# Shaping a nanobody against prefoldin subunit 2

A lone phenylalanine, set on a strand beside helices rich in leucine and valine, was the most distinctive residue of this site. The target was prefoldin subunit 2 from Chlorophyta, and the binder was a nanobody. All structures and outcomes described here were computed predictions, and none was tested experimentally.

Target sequence: MSAEKSPAAGNEQAIVQHFQAMRQEVGQIWTKIGELDMERSEHVLVLNAISPLAADRKCFRLIGGVLVERTVGEVLPAVTRNKEGLEQVIAKLTEQLEAKKKDMAEFQTKYNIRIKGEDGQDQQVASSSKAPQGVLVQ

Starting nanobody: QVQLQESGGGLVQAGGSLRLSCAASGTIDSDSIMGWYRQAPGKEREFVATIESDGSTNYADSVKGRFTISRDNAKNTVYLQMNSLKPEDTAVYYCAVLPLDDPIKIYWGQGTQVTVSS

Co-folded model of the target and the binder:
Amino acid sequence: MSAEKSPAAGNEQAIVQHFQAMRQEVGQIWTKIGELDMERSEHVLVLNAISPLAADRKCFRLIGGVLVERTVGEVLPAVTRNKEGLEQVIAKLTEQLEAKKKDMAEFQTKYNIRIKGEDGQDQQVASSSKAPQGVLVQ
Amino acid sequence: QVQLQESGGGLVQAGGSLRLSCAASGTIDSDSIMGWYRQAPGKEREFVATIESDGSTNYADSVKGRFTISRDNAKNTVYLQMNSLKPEDTAVYYCAVLPLDDPIKIYWGQGTQVTVSS
Repeated sequence: MSAEKSPAAGNEQAIVQHFQAMRQEVGQIWTKIGELDMERSEHVLVLNAISPLAADRKCFRLIGGVLVERTVGEVLPAVTRNKEGLEQVIAKLTEQLEAKKKDMAEFQTKYNIRIKGEDGQDQQVASSSKAPQGVLVQ
Repeated sequence: QVQLQESGGGLVQAGGSLRLSCAASGTIDSDSIMGWYRQAPGKEREFVATIESDGSTNYADSVKGRFTISRDNAKNTVYLQMNSLKPEDTAVYYCAVLPLDDPIKIYWGQGTQVTVSS
């Protein structure tokens, strides 16, 4: 059963829905950055351990769920390249996060959106005639 | 699977000494690298020292000359003798094992707190 909505309630619901979607996307990007940063950090710690080993020393990698015998000389460049790749993806996601945070802040200002429990810091003044009193988001 | 148990942490005055130990239980490759890492509040976990089964050691520059890593292969135990401790050595110290016959992955202990007061 679909819910009926008035024109005024529909406009506020659409604004809240969009803002909440922006908050969710920011949260998802932030979480992904954290996961990748932990993986990057693990690569650094592994490199610290294996970089002083002899290049012909035997070691193993997990490739597609299969354990494959390698040497340190083969693994060290691969782990280094993976770490550098993680750094590049993190940098891209960080740029995306900052851009999305900016978009969200502009949307919040445009519609004078207030988040419950954050009142009393900085009040935002509506600049749009469509949302003169603002929208409360929980 | 490898289970690691650290001991020997605590509170010590600057200039003092502590000795950490970490016993590994379960099946451990005799060729595994054992070591110590540390994590101060608000910082990334960082390398302190590693030791290979043949006794070869590697140290972070910040601890060279003050810390000594050793291992007892028969007991699967790694030790960290920490001398001339400084407030900046304050951290949770983690025992680590890197088996070379499994996928390259570090197995971590639970950590032991070391606090150096000035």

Residues were numbered sequentially along each chain, without an antibody numbering scheme. Each mutant was made from the best design so far, called the parent, and compared with it.

## CDR2 against the target helix

The T50->D variant was predicted to have reduced affinity. In the parent, T50 of CDR2 rested against target A49, whereas the mutant could not be placed reliably on the target. Aspartate is costly to strip of water, and an alanine methyl group probably offered nothing in return.

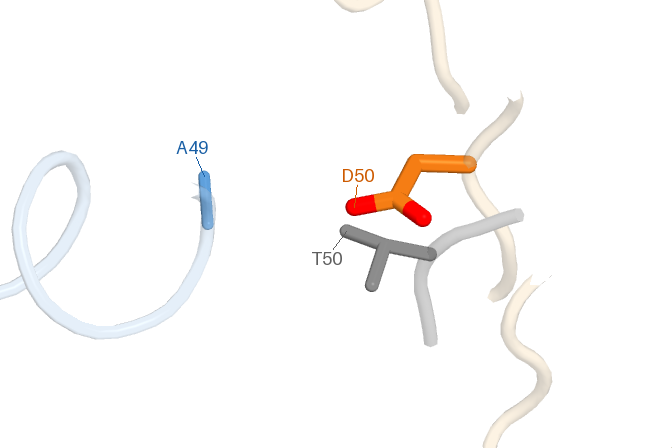
T50->D is shown beside target A49, with the old side chain in gray, the new one in orange and the target in blue. These views use one predicted model apiece and draw its polar contacts as dashes; a bond that most other predictions lack is treated as absent in the text.

## CDR1 and the nonpolar face of CDR3

Checked in silico, D31->S + I104->E looked like a downgrade. D31 in CDR1 had made a salt bridge and a backbone hydrogen bond with target R57, while I104 in CDR3 had lain against target C59 and V75. No dependable binding mode emerged. Either losing the charge pair or bringing a carboxylate to a nonpolar patch could have been responsible.

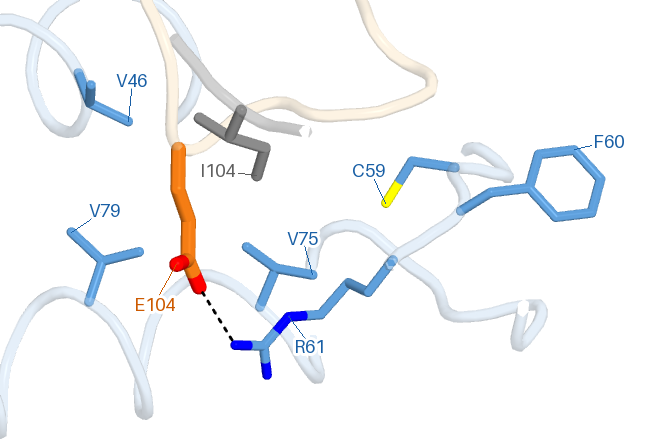
I104->E is shown with target V46, C59, F60, R61, V75 and V79.

I104->G was worth a look because, on its own, it impaired predicted binding. Glycine removed the side chain that had met target C59 and V75, and the modelled complex became uncertain. This suggested a need for nonpolar surface at that position, though added loop flexibility may also have mattered.

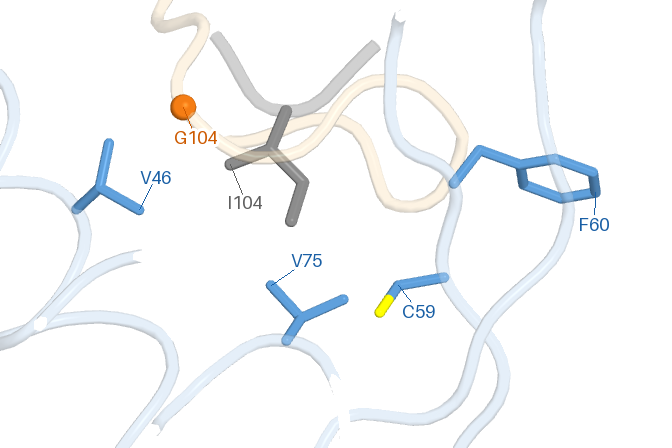
I104->G is laid onto the parent's pose near target V46, C59, F60 and V75.

The binder bearing D31->V + L98->F + I106->Y was predicted to engage the target far less tightly than the parent did. In the parent's CDR3, L98 had only grazed target A49 and I50, while I106 had covered target L45 and V46 and made a backbone hydrogen bond to target E42. The mutant found no convincing placement. The new rings may have crowded the helix, and valine could not keep the D31 salt bridge to target R57.

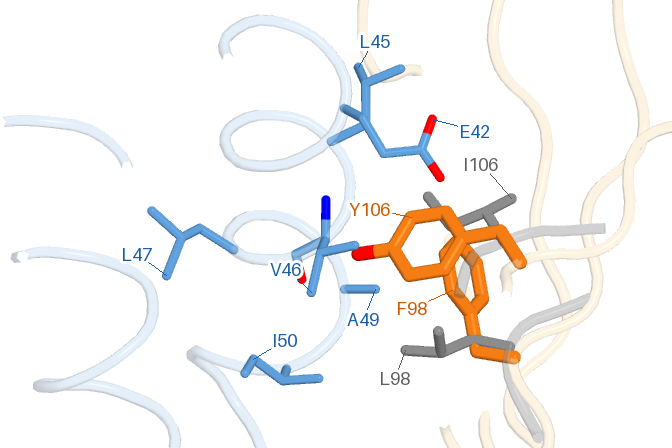
I106->Y and L98->F are laid onto the parent's pose near target E42, L45, V46, A49 and I50.

## CDR3 along the target strand

Adding D101->V was expected to make binding far tighter, and this mutant became the parent. D101 in CDR3 had pressed against target F60, yet valine only brushed target F60 and L67. The gains appeared nearby: binder D102 formed a main-chain hydrogen bond with target F60 and a salt bridge with target R61, and binder L98 settled against target A49. Removing a charge from beside the aromatic ring probably let the loop seat better along the strand.

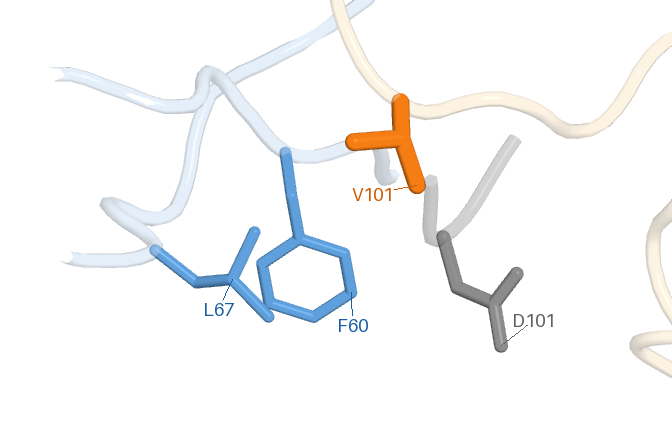
D101->V is shown near target F60 and L67, with the old binder laid onto the new pose.

## CDR2 and CDR3 around the helices

With N58->G + P103->R, predicted binding suffered greatly. N58 in CDR2 had leaned on target P52, while P103 in CDR3 had no consistent contact in this parent. The mutant's position on the target was unresolved. Glycine gave up a contacting side chain, and losing proline may have loosened CDR3, but these effects could not be separated.

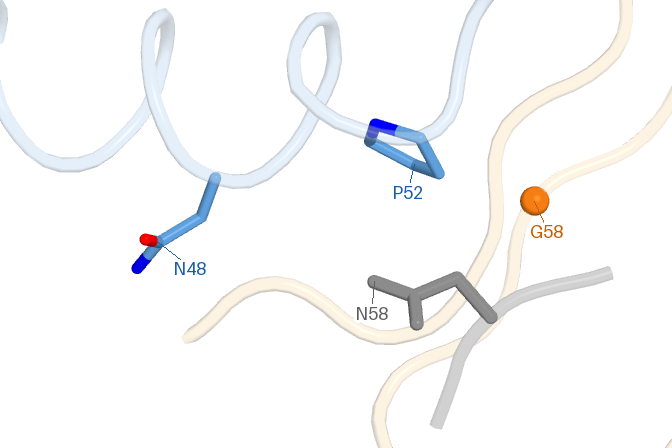
N58->G is shown with target N48 and P52.

The T50->F + P103->G variant had sharply reduced computed affinity. T50 had touched target A49, P103 had lacked a steady partner, and the mutant gave no trustworthy complex. Phenylalanine may have been too large for the space threonine filled, while glycine again removed the restraint of proline.

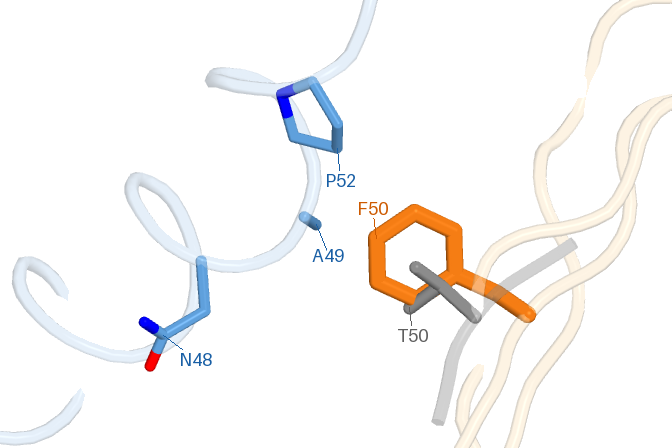
T50->F is shown with target N48, A49 and P52.

In silico, I106->M looked like a step down. Isoleucine had lain across target L45 and V46, whereas methionine met target E42 and V46. Framework W108 gained a hydrogen bond to target E42, but binder L98 lost its packing against target A49. The branched isoleucine apparently fitted this helix better than a flexible, unbranched chain did.

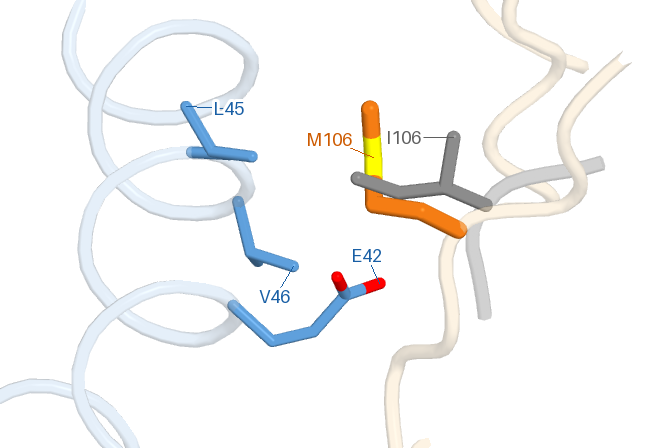
I106->M is shown with target E42, L45 and V46.

D29->F + I104->P merited a look because it improved predicted binding, and both replacements were carried forward. Position 29 in CDR1 had no stable contact before or after. I104 had by now been touching target V46 and I50, and proline instead met target V46, V75 and V79.

Binder L98 lost its packing with target A49, binder L100 lost target L53, and binder D102 lost a main-chain hydrogen bond with target L62. Proline may have stiffened the loop while keeping it nonpolar, but the contacts did not clearly explain the gain, and neither replacement was tested alone.

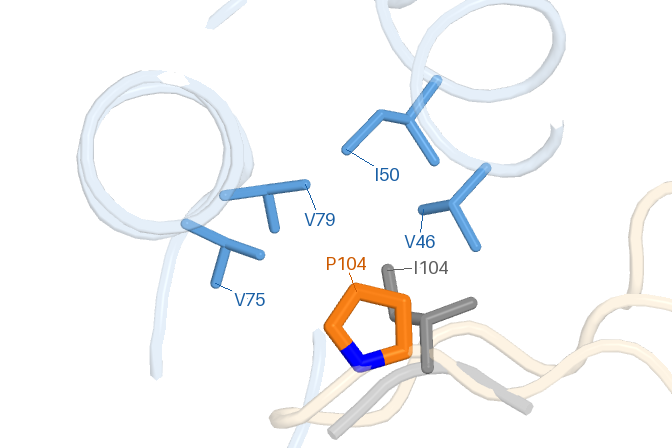
I104->P is shown with target V46, I50, V75 and V79.

The binder bearing N58->D + I106->V was modelled as holding the target much less tightly than the parent did. Aspartate gave up the contact with target P52, and valine merely skimmed target E42 and V46, where isoleucine had covered L45 and V46. Framework Y37 also lost its hydrogen bond to the target L45 backbone. New contacts, including binder F29 with target L67, apparently could not offset the looser fit along the helix.

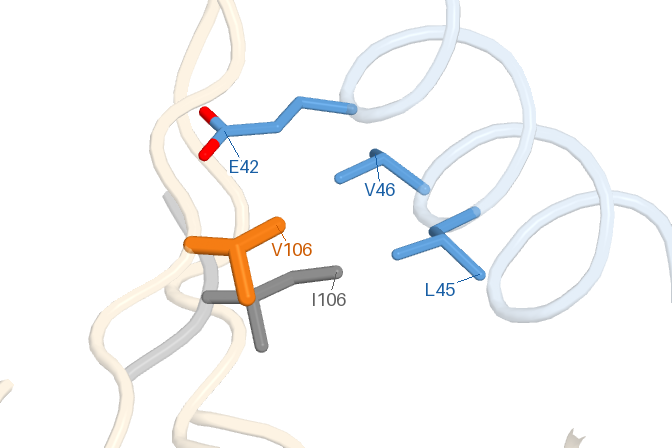
I106->V is shown with target E42, L45 and V46.

## The strand surface and its charged rim

Adding S56->I + N58->V + L100->Y was expected to tighten binding, and this mutant became the parent. In CDR2, I56 reached target R57, where serine had made no lasting contact, and V58 touched target L53 as well as P52. In CDR3, L100 had met target R57 and C59 and hydrogen-bonded to the F60 backbone. Tyrosine instead lay against target F60, L62 and L67.

The binder shifted, bringing its F29 onto target F60 and L67 and its D31 into a salt bridge with target K58. Some contacts went, including binder I33 with target L53. Better coverage of nonpolar surface plausibly explained the gain, but the credit belonged to the set.

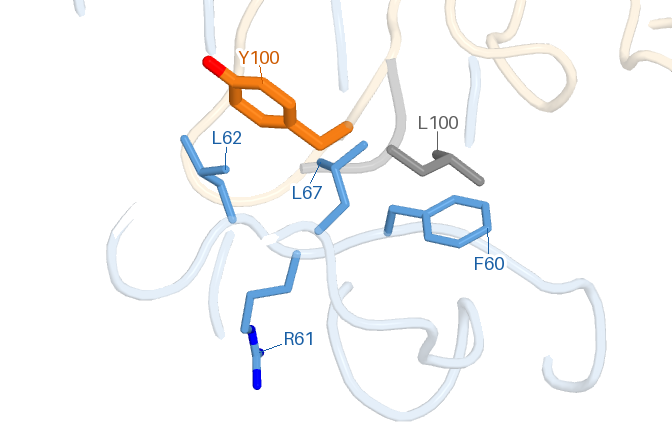
L100->Y is shown near target F60, R61, L62 and L67, with the old binder laid onto the new pose.

As for D31->N, predicted binding was essentially unaffected, and the parent was kept. Asparagine stayed against target F60 but lost the salt bridge to target K58, while binder Y100 gained contact with target R61. The charge pair therefore seemed dispensable, as salt bridges competing with water often are.

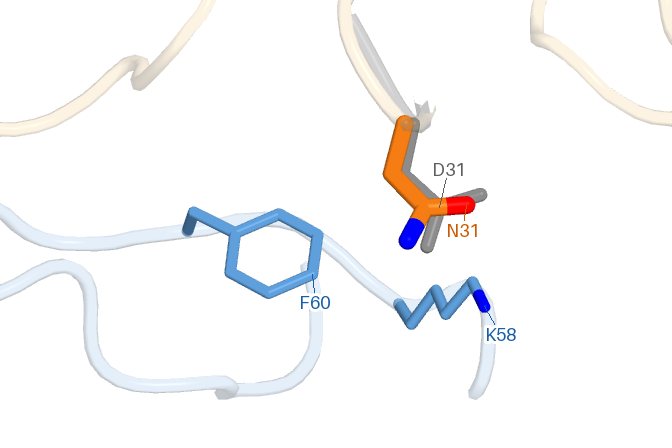
D31->N is shown with target K58 and F60.

The E52->R + P99->R + Y100->R variant was predicted to lose a great deal of affinity. E52 in CDR2 had touched target L53 and formed a salt bridge with target R57, but arginine scarcely reached either. In CDR3, position 99 remained marginal, and R100 only grazed target F60. Binder F29 lost target F60 too. Added positive charge probably suited this surface poorly, given target R57, K58 and R61.

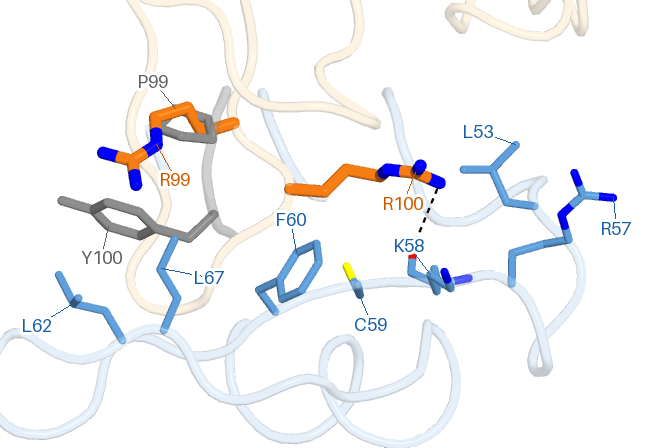
Y100->R and P99->R are shown with target L53, R57, K58, F60, L62 and L67.

## The CDR3 tip and neighbouring loops

Checked in silico, D102->W looked like a wash and was not carried forward. Tryptophan kept the contacts with target R61 and V79 and the main-chain hydrogen bond with target L62. It gave up the R61 salt bridge while reaching target V75, A78 and N82. The broader packing may simply have balanced the lost charge pair.

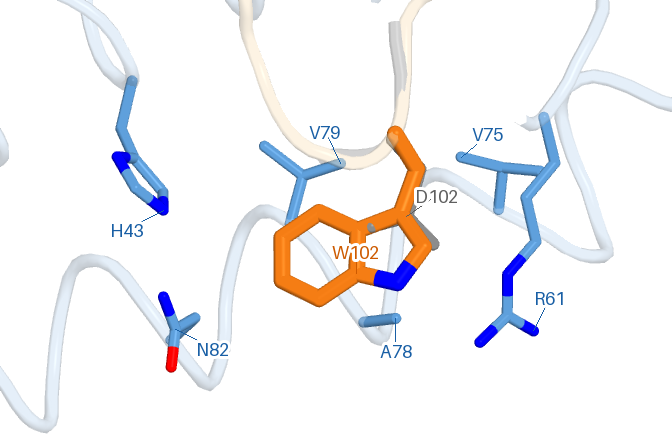
D102->W is shown with target H43, R61, V75, A78, V79 and N82.

E52->Y + P104->L deserved a look because it severely impaired modelled binding. Tyrosine stayed against target L53 but lost the salt bridge to target R57. Leucine touched target E42, H43 and V46, just as proline had in this parent, yet binder I106 lost its backbone hydrogen bond to target E42. The missing charge, a less constrained loop, or both could have been the cause.

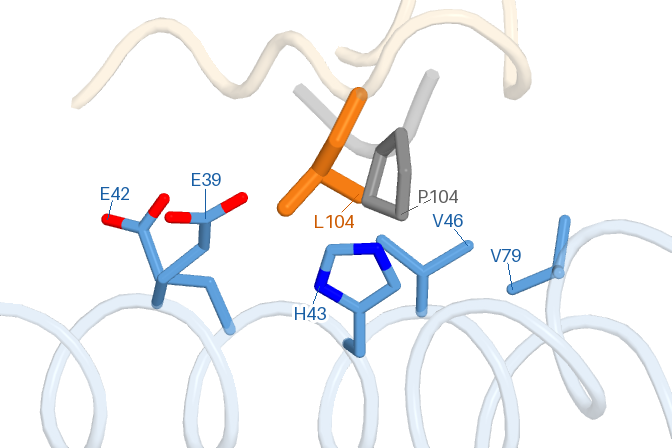
P104->L is shown with target E39, E42, H43, V46 and V79.

The binder bearing D31->N + Y100->R was predicted to engage the target far more weakly than the parent did. N31 again lacked the salt bridge to target K58. R100 still reached target F60, L62 and L67, although binder F29 lost target F60. Since D31->N alone had been neutral, arginine was the likely cause, placing a charge on a patch better suited to a ring.

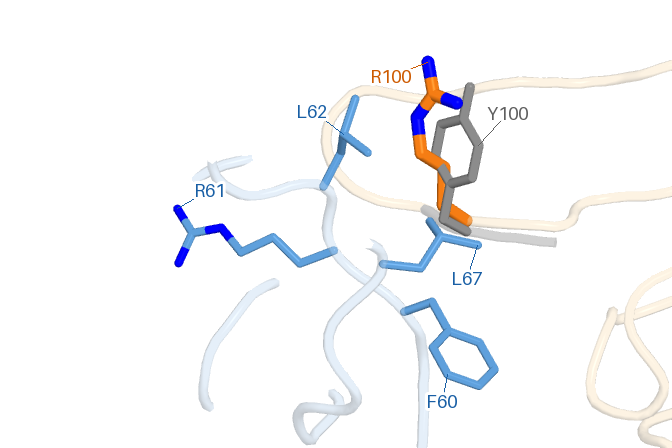
Y100->R is shown with target F60, R61, L62 and L67.

Adding I56->V + Y100->F + P104->Y was expected to weaken binding. V56 still touched target R57, and F100 kept the tyrosine's partners while adding target R61. Y104 retained target E42 and H43 but lost V46, and binder I106 lost both its packing and its hydrogen bond with target E42. The disruption pointed toward position 104, although no mutant isolated that replacement.

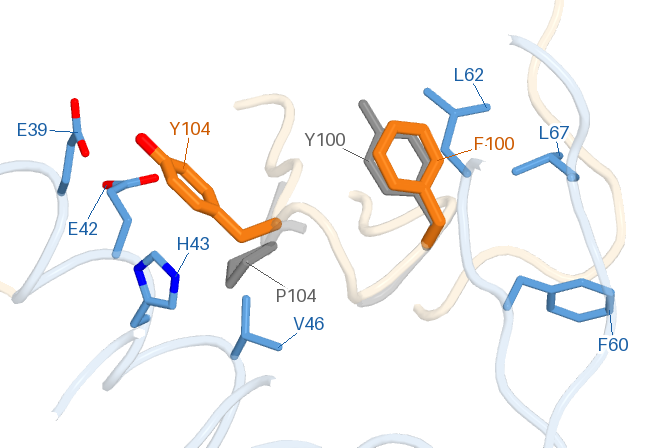
Y100->F and P104->Y are shown with target E42, H43, V46, F60, L62 and L67.

## The interface as a whole

The best design carried D29->F + S56->I + N58->V + L100->Y + D101->V + I104->P and was predicted to bind far better than the starting nanobody, with a confidently modelled interface.

Final nanobody: QVQLQESGGGLVQAGGSLRLSCAASGTIFSDSIMGWYRQAPGKEREFVATIESDGITVYADSVKGRFTISRDNAKNTVYLQMNSLKPEDTAVYYCAVLPYVDPPKIYWGQGTQVTVSS

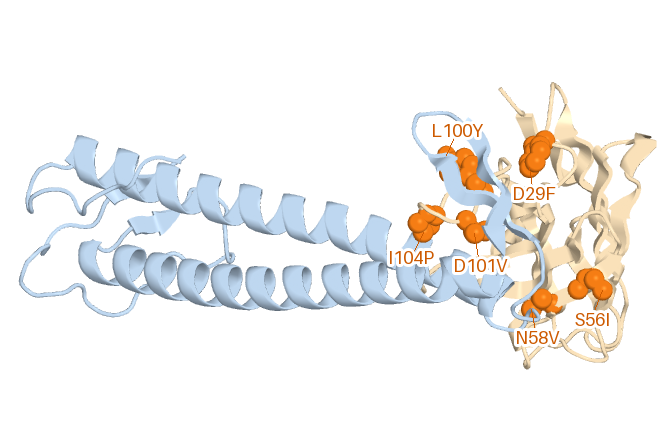
The final complex is shown with the target in pale blue, the binder in pale orange and the side chains that differ from the start as orange spheres.

The predictions favored aromatic residues at binder positions 29 and 100, covering target F60 and L67, with Y100 also reaching target L62. The clearest single preference was valine over aspartate at binder position 101, which ended up against target V46, I50 and C59. The backbones of binder V101 and D102 paired with the target strand, and position 102 accepted either aspartate or tryptophan.

Along the helix, the favored design kept proline at 104, isoleucine at 106 and the small threonine at 50, with framework Y37, F47 and W108 covering target L45, N48 and A49. In CDR2, it placed V58 against target P52 and L53 and surrounded target R57 with acidic E52 and D54 and nonpolar I56. The charge at binder position 31 was optional.

The predictions argued against aspartate at binder position 50, glycine at 104, methionine at 106 and, very probably, arginine at 100. On the weaker evidence of combined replacements, they also discouraged removing the acid at 52 or the proline at 103, placing glycine or aspartate at 58, and putting bulky rings at 50, 98, 104 or 106.